Sequence changes in a nanobody against a DUF6883 protein

The target was a DUF6883 domain-containing protein from Chloroflexota, possibly a single domain of it: MRIIGEVVIPPDKLSRYLLVWRPKSDKSQFLAQAGFTTQNTTDLDRALRRLVIENDAIPDRRDEYGQFVQIEGLLTGPSATLHVVIVWIRPANDARFRFVTLKPAR

The starting binder was a nanobody of 116 residues: EVQLVESGGGLVQAGGSLRLSCAASGSVFSIAKVGWYRQAPGKQRVVVASISRSGTAQYSNSVKGRFTISRDNAKNTVYLQMNSLKPEDTAVYYCWLWLGGDRRYWGQGTQVTVSS

The predicted pose of the binder on its target:
Amino acid sequence: MRIIGEVVIPPDKLSRYLLVWRPKSDKSQFLAQAGFTTQNTTDLDRALRRLVIENDAIPDRRDEYGQFVQIEGLLTGPSATLHVVIVWIRPANDARFRFVTLKPAR
Amino acid sequence: EVQLVESGGGLVQAGGSLRLSCAASGSVFSIAKVGWYRQAPGKQRVVVASISRSGTAQYSNSVKGRFTISRDNAKNTVYLQMNSLKPEDTAVYYCWLWLGGDRRYWGQGTQVTVSS
Repeated sequence: MRIIGEVVIPPDKLSRYLLVWRPKSDKSQFLAQAGFTTQNTTDLDRALRRLVIENDAIPDRRDEYGQFVQIEGLLTGPSATLHVVIVWIRPANDARFRFVTLKPAR
Repeated sequence: EVQLVESGGGLVQAGGSLRLSCAASGSVFSIAKVGWYRQAPGKQRVVVASISRSGTAQYSNSVKGRFTISRDNAKNTVYLQMNSLKPEDTAVYYCWLWLGGDRRYWGQGTQVTVSS
């Protein structure tokens, strides 16, 4: 299926989670390989939104929080291209898909 | 189980062209995203291109404009047309097929060597 309409990407997910080093489940070193840092969070936001536009969403599980979907694609950064899976949720009481996380495609 | 078989690799002069093919077994090809990775000697595998089940293609920066991915669902085959080849393109090229989640399958690889 395709996600239609705007998605929700909370700015703090980019600036305080994805791009900041963490002792567990760190995403920042992976994203830095493509040149994404806390100094270009708008570039990451734009790149994530392009993936939503360019790729089909694959239904995953549904639970009490909502419908999860995955988008797999090529995330193009300033210095390299990464192969990623992005996890989204459509909450039970909202029409908009919300960013959950990303991970390397394996 | 899905099996993937690459063909079309070889030795080519810089500036030349090659066309890779990858044939998939089974009935799942038409519903899958498919693509290519490559691994140069001493380096990690990196993504080259992908194409969705509906035909939308994506490319890494290093090959955009020179490589074209396409698919033929009737033949269960994905192609990579490689033009304007450079020595940097020398690698083992692997096709892959993705059905969502952890369901990803890899071919055995085909060698591409670009001489200067």

All structures and binding effects here were computed, and would need experiments to confirm them. Numbering runs sequentially along each chain, with no antibody scheme, and residues belong to the binder unless I assign them to the target.

The site centred on the target's strands and mixed acidic side chains with nonpolar ones. In the starting model, framework residues Y37, V47, S60 and N61 covered the target's L74, T81 and H83. K33 in CDR1 and R104 in CDR3 formed salt bridges with target E72, while the CDR3 tryptophans W96 and W98 lay across target H83, E72 and I58. From CDR2, Q58 reached target E54, N55 and L74.

We begin with R53N in CDR2 and W96R in CDR3. By prediction, this double mutant should bind about as well as the starting design, which was kept. Position 53 only grazed target D56 with either side chain. W96 had rested against target H83, whereas R96 formed a salt bridge with target E72 and a hydrogen bond to the backbone of target R106. Elsewhere, S52 and S54 picked up target D56, while K33, Y37 and V47 lost contacts with target N55, H83 and L74, respectively. The gains and losses may have cancelled.

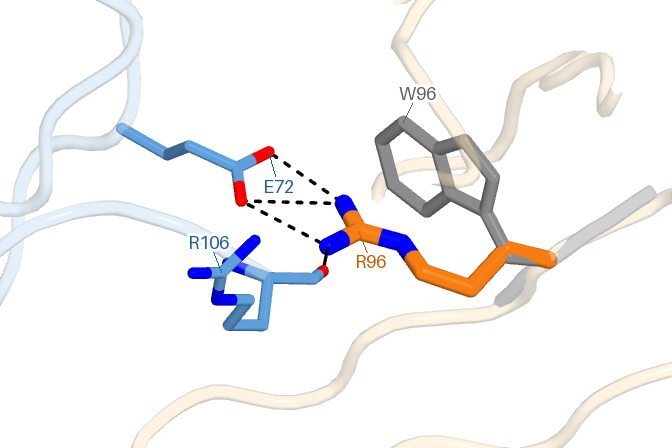
W96R near target E72 and R106, with the old binder laid onto the new pose, the old side chain gray, the new one orange and target residues blue. These views use one predicted model apiece and draw its polar contacts as dashes; the text goes by what most predictions agree on, which may be fewer bonds.

Step two was Q58Y in CDR2. Carrying it, the modelled complex appeared far less stable than the starting one. Q58 had hydrogen-bonded to target E54 and N55 and to the backbone of target L74, while also leaning on that leucine. The mutant could not be placed reliably, so its contacts were unknown. A rigid ring plausibly could not reproduce the bonds of a slim, flexible amide.

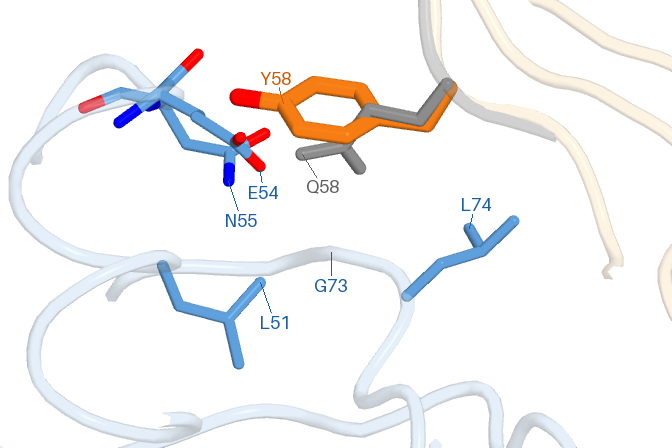
Q58Y, laid onto the earlier design's pose, with target L51, E54, N55, G73 and L74.

Next came K33N in CDR1, flagged in the prediction as probably far tighter than the start, and it became the best design so far. K33 had made a salt bridge with target E72 and hydrogen bonds to that residue's backbone and to target N55. N33 simply hydrogen-bonded to target E72. Around it, W96 settled against the same glutamate, and S54 and T56 gained hydrogen bonds to target D56 and R2, respectively, though Q58 lost its bond to target E54. The shorter side chain may have let the surfaces fit more closely, which can be worth more than a salt bridge.

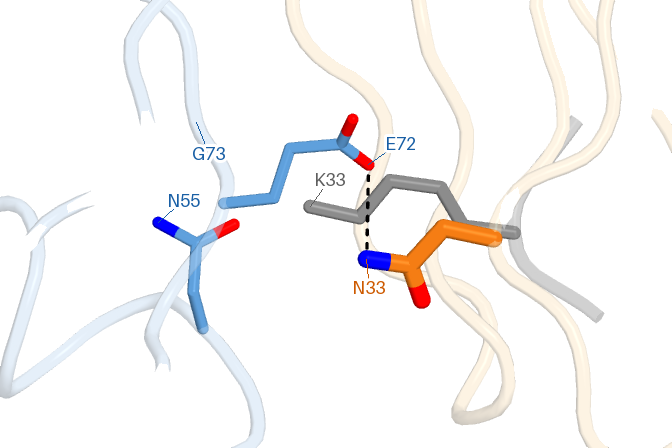
K33N with target N55, E72 and G73.

Step four put Q58R onto the K33N design, and the computed verdict was a large impairment. The arginine formed a salt bridge with target E54 and lay against it and target L74. However, the glutamine's hydrogen bond to the backbone of target L74 disappeared, as did the bond from T56 to target R2. Together with the tyrosine result, this suggested that the position needed glutamine's particular reach to the backbone more than added bulk or charge.

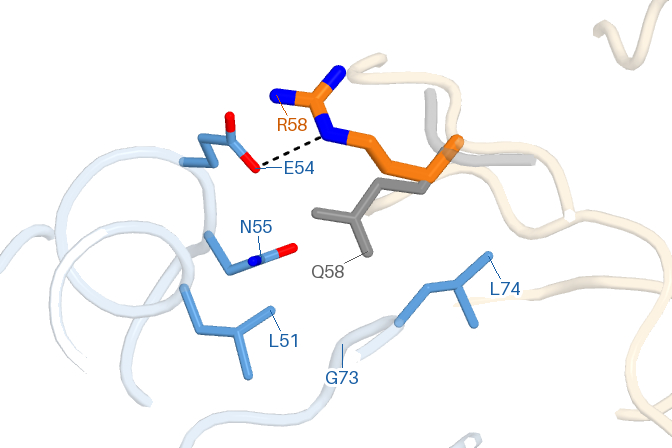
Q58R with target L51, E54, N55, G73 and L74.

Step five was S52H in CDR2. This mutant was expected to bind far less avidly than the best design so far. S52 had hydrogen-bonded to target D56, but the histidine only brushed target N55 and D56. Q58 regained its bond to target E54, evidently without making up the difference. The ring probably could not present a bonding atom where the small hydroxyl had sat.

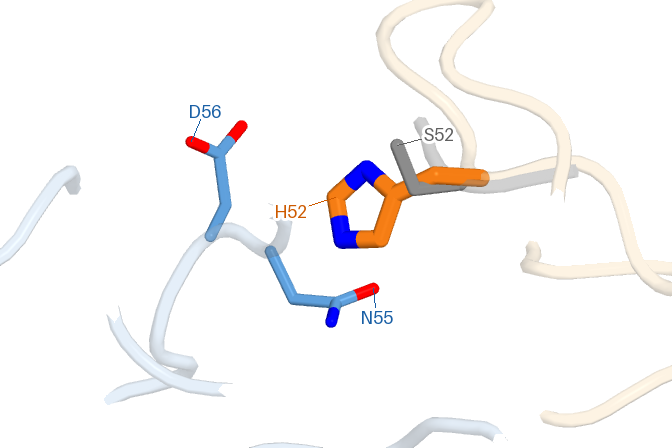
S52H with target N55 and D56.

Step six paired S54D and Y59H, both in CDR2. With these mutations, the predicted complex appeared less stable than the best design so far. S54 had hydrogen-bonded to target R2 and D56. The aspartate made a salt bridge with the former but brought its negative charge close to the latter, while R53 gained a salt bridge to target D56. Position 59 was only in glancing contact, before and after. Repulsion between the aspartates was a reasonable suspect, although the two mutations were not separated.

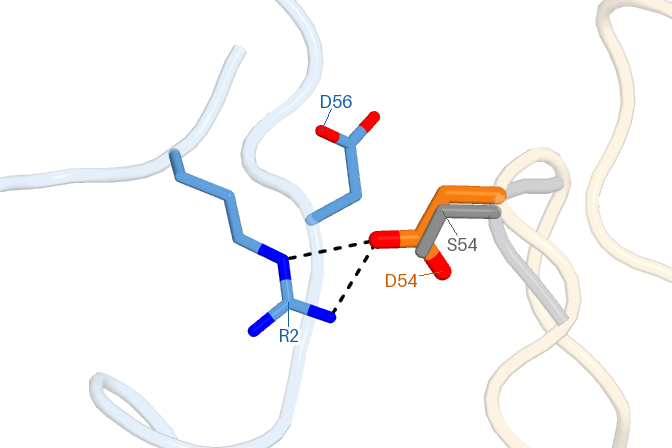
S54D with target R2 and D56.

Then came S50Y in CDR2 with G101H in CDR3, computed as probably looser than the best design so far. S50 had scarcely reached target L74. The tyrosine packed against target G73 and L74 and hydrogen-bonded to target N55 and the backbone of target E72. H101 merely kept the backbone hydrogen bond that glycine had made to target Q70. The contacts looked richer, so they did not explain the decline.

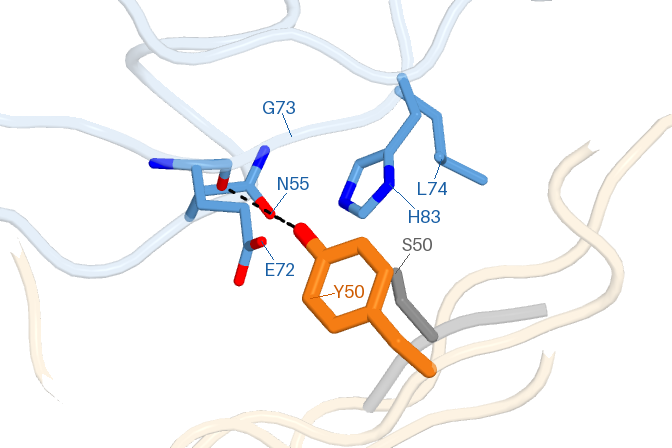
S50Y with target N55, E72, G73, L74 and H83.

Step eight was R53S in CDR2: a probable impairment in predicted binding, against the best design so far. In this background R53 lay against target I58, whereas the serine only skimmed target D56. An arginine offers a long stem for packing as well as a charge, and that reach may have mattered. The earlier R53N had come with a second mutation, in a design where R53 hardly engaged the target, which could explain why no cost showed then.

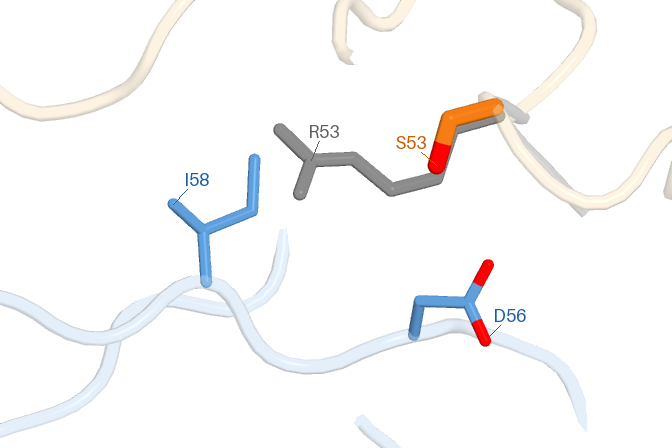
R53S with target D56 and I58.

Step nine changed both CDR3 tryptophans, with W96N and W98Y. The mutant was predicted to bind far less avidly than the best design so far. W96 had covered target E72 and H83, and W98 had spread over target I58, Q70, E72 and V85. No dependable pose emerged for the smaller replacements. Loss of broad packing surface was the likely cause, but neither mutation could be blamed alone, and position 96 had earlier accepted a long arginine.

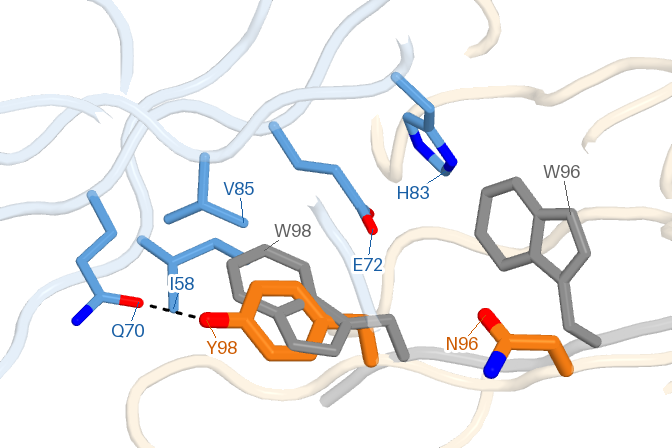
W96N and W98Y with target I58, Q70, E72, H83 and V85.

Step ten returned to CDR1 with N33R. Carrying the arginine, the computed complex appeared far less stable than the best design so far. N33 had hydrogen-bonded to target E72, and the mutant's position on the target was uncertain. You might expect a positive charge to suit that glutamate, but both lysine and arginine fared worse than asparagine, which pointed to limited room for a long side chain.

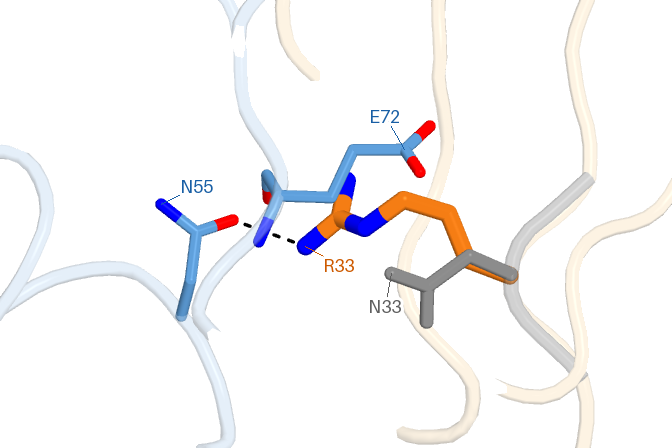
N33R with target N55 and E72.

At the same position, N33I was flagged by the modelling as probably far looser than the best design so far. Again there was no trustworthy pose to inspect. Isoleucine is closer to asparagine in length, but its branched, nonpolar side chain cannot hydrogen-bond to target E72. Being short was apparently not enough without a polar group.

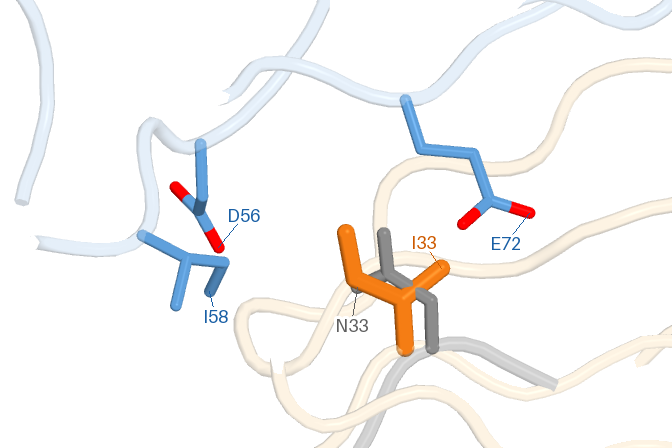
N33I with target D56, I58 and E72.

Step twelve combined Y59G in CDR2 with G101Q in CDR3. The prediction was a probable improvement, and both joined K33N in the best design so far. Y59 had only grazed target L74 and T81, and the glycine stayed marginal. Q101 retained the backbone bond to target Q70, while its side chain lay against target D60 and hydrogen-bonded to it and to the backbone of target P59. That extension of the interface was an attractive explanation, although a contribution from the glycine could not be excluded.

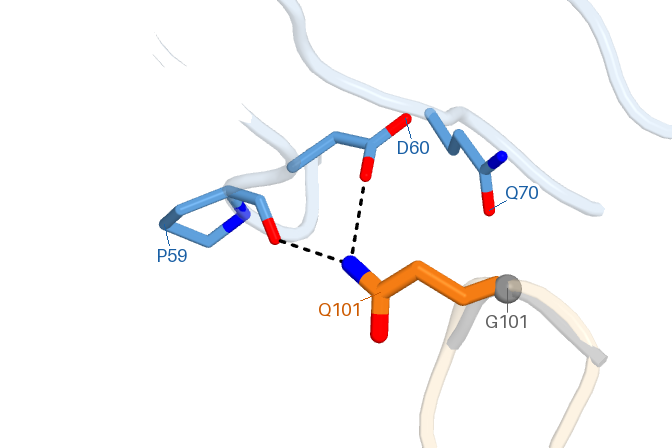
G101Q with target P59, D60 and Q70.

Step thirteen added S52N in CDR2. This mutant was expected to bind more avidly than the best design so far, and took its place. The serine's hydrogen bond to target D56 gave way to bonds from the asparagine to target N55 and the backbone of target E54. R53 gained a salt bridge with target D56, S50 closed onto target L74, and N61 added a hydrogen bond to target T81, while T56 let go of target R2 and E54. The small amide seemed to reach partners that serine had not, without the awkward shape of histidine.

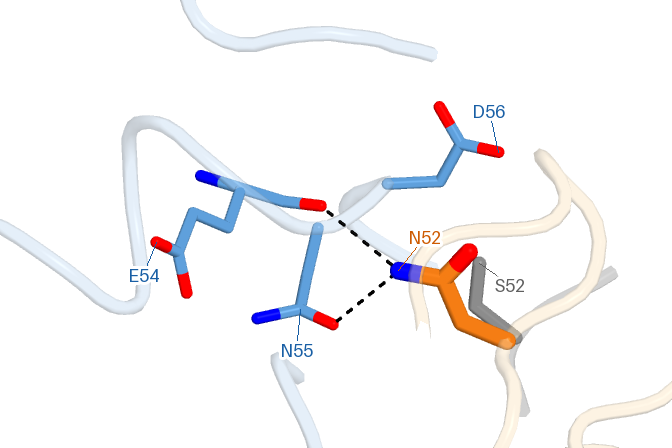
S52N with target E54, N55 and D56.

Step fourteen was S54R in CDR2. With it, the modelled complex appeared about as stable as the best design so far, so the serine stayed. S54 had hydrogen-bonded to target R2 and D56. The arginine formed a salt bridge with target D56, bonded to the backbone of target I53 and N55, and lay along target R2, N55 and D56. Its charge also sat close to that of target R2, perhaps cancelling those gains. As with aspartate, attracting one member of this oppositely charged pair meant approaching a like charge on the other.

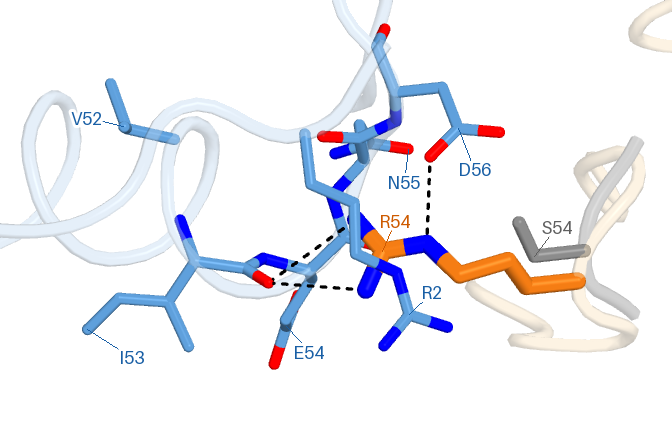
S54R with target R2, V52, I53, E54, N55 and D56.

Next was R104Y in CDR3, predicted to be far looser than the best design so far. R104 had made a salt bridge with target E72, and had both rested on target R106 and hydrogen-bonded to its backbone. The tyrosine offered only packing, against target A105 and R106. Here the arginine's charge and hydrogen bonding seemed to supply something an aromatic ring could not.

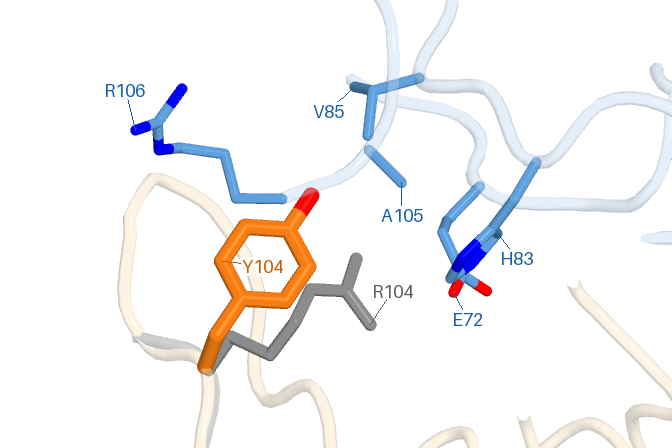
R104Y with target E72, H83, V85, A105 and R106.

Step sixteen joined N33R in CDR1 to Q101V in CDR3: a large predicted impairment relative to the best design so far. N33 had bonded to target E72 and Q101 to target P59, D60 and Q70, but the mutant gave no reliable arrangement for comparison. Valine lacks glutamine's side-chain hydrogen bonds, yet N33R alone had already been very damaging, so the valine's own effect remained unknown.

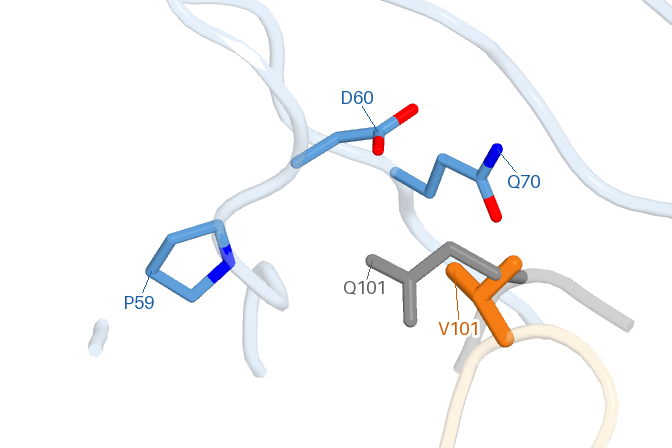
Q101V with target P59, D60 and Q70.

The best design overall came from step thirteen and carried K33N, S52N, Y59G and G101Q. It was predicted to bind far better than the start, with a confidently modelled interface.

Its sequence was: EVQLVESGGGLVQAGGSLRLSCAASGSVFSIANVGWYRQAPGKQRVVVASINRSGTAQGSNSVKGRFTISRDNAKNTVYLQMNSLKPEDTAVYYCWLWLGQDRRYWGQGTQVTVSS

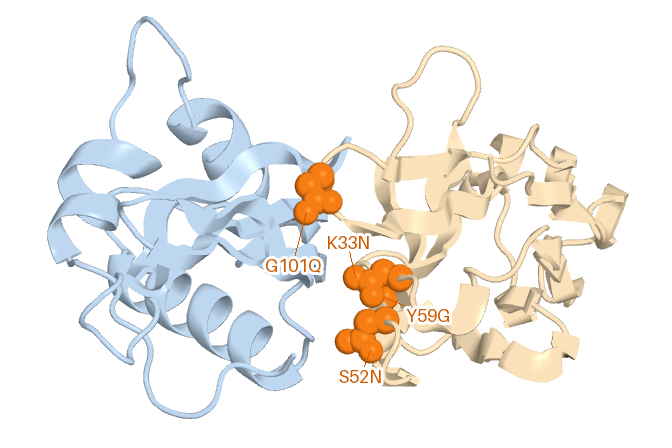
The whole final complex, with the target pale blue, the binder pale orange and the side chains that differ from the start as orange spheres.

So what did this target want from a binder? Around target E72, the predictions favored a compact, polar asparagine at 33 and an arginine at 104, with W96 and W98 providing broad packing on the strands. In CDR2 they favored amides at 52 and 58 that could reach the target's backbone, and a long arginine at 53, while serine sufficed at 54. Glutamine at 101, beside target D60, was favored in combination with glycine at 59. Framework residues Y37, V47, S60 and N61 completed the interface over target L74, T81 and H83, though they were never varied.

The predictions argued against long or nonpolar side chains at 33, histidine at 52, tyrosine or arginine at 58, tyrosine at 104, and shrinking both tryptophans together. More tentatively, they also disfavored an acid at 54. On this surface, a well-placed neutral hydrogen bond often did better in the models than an extra charge or a larger side chain.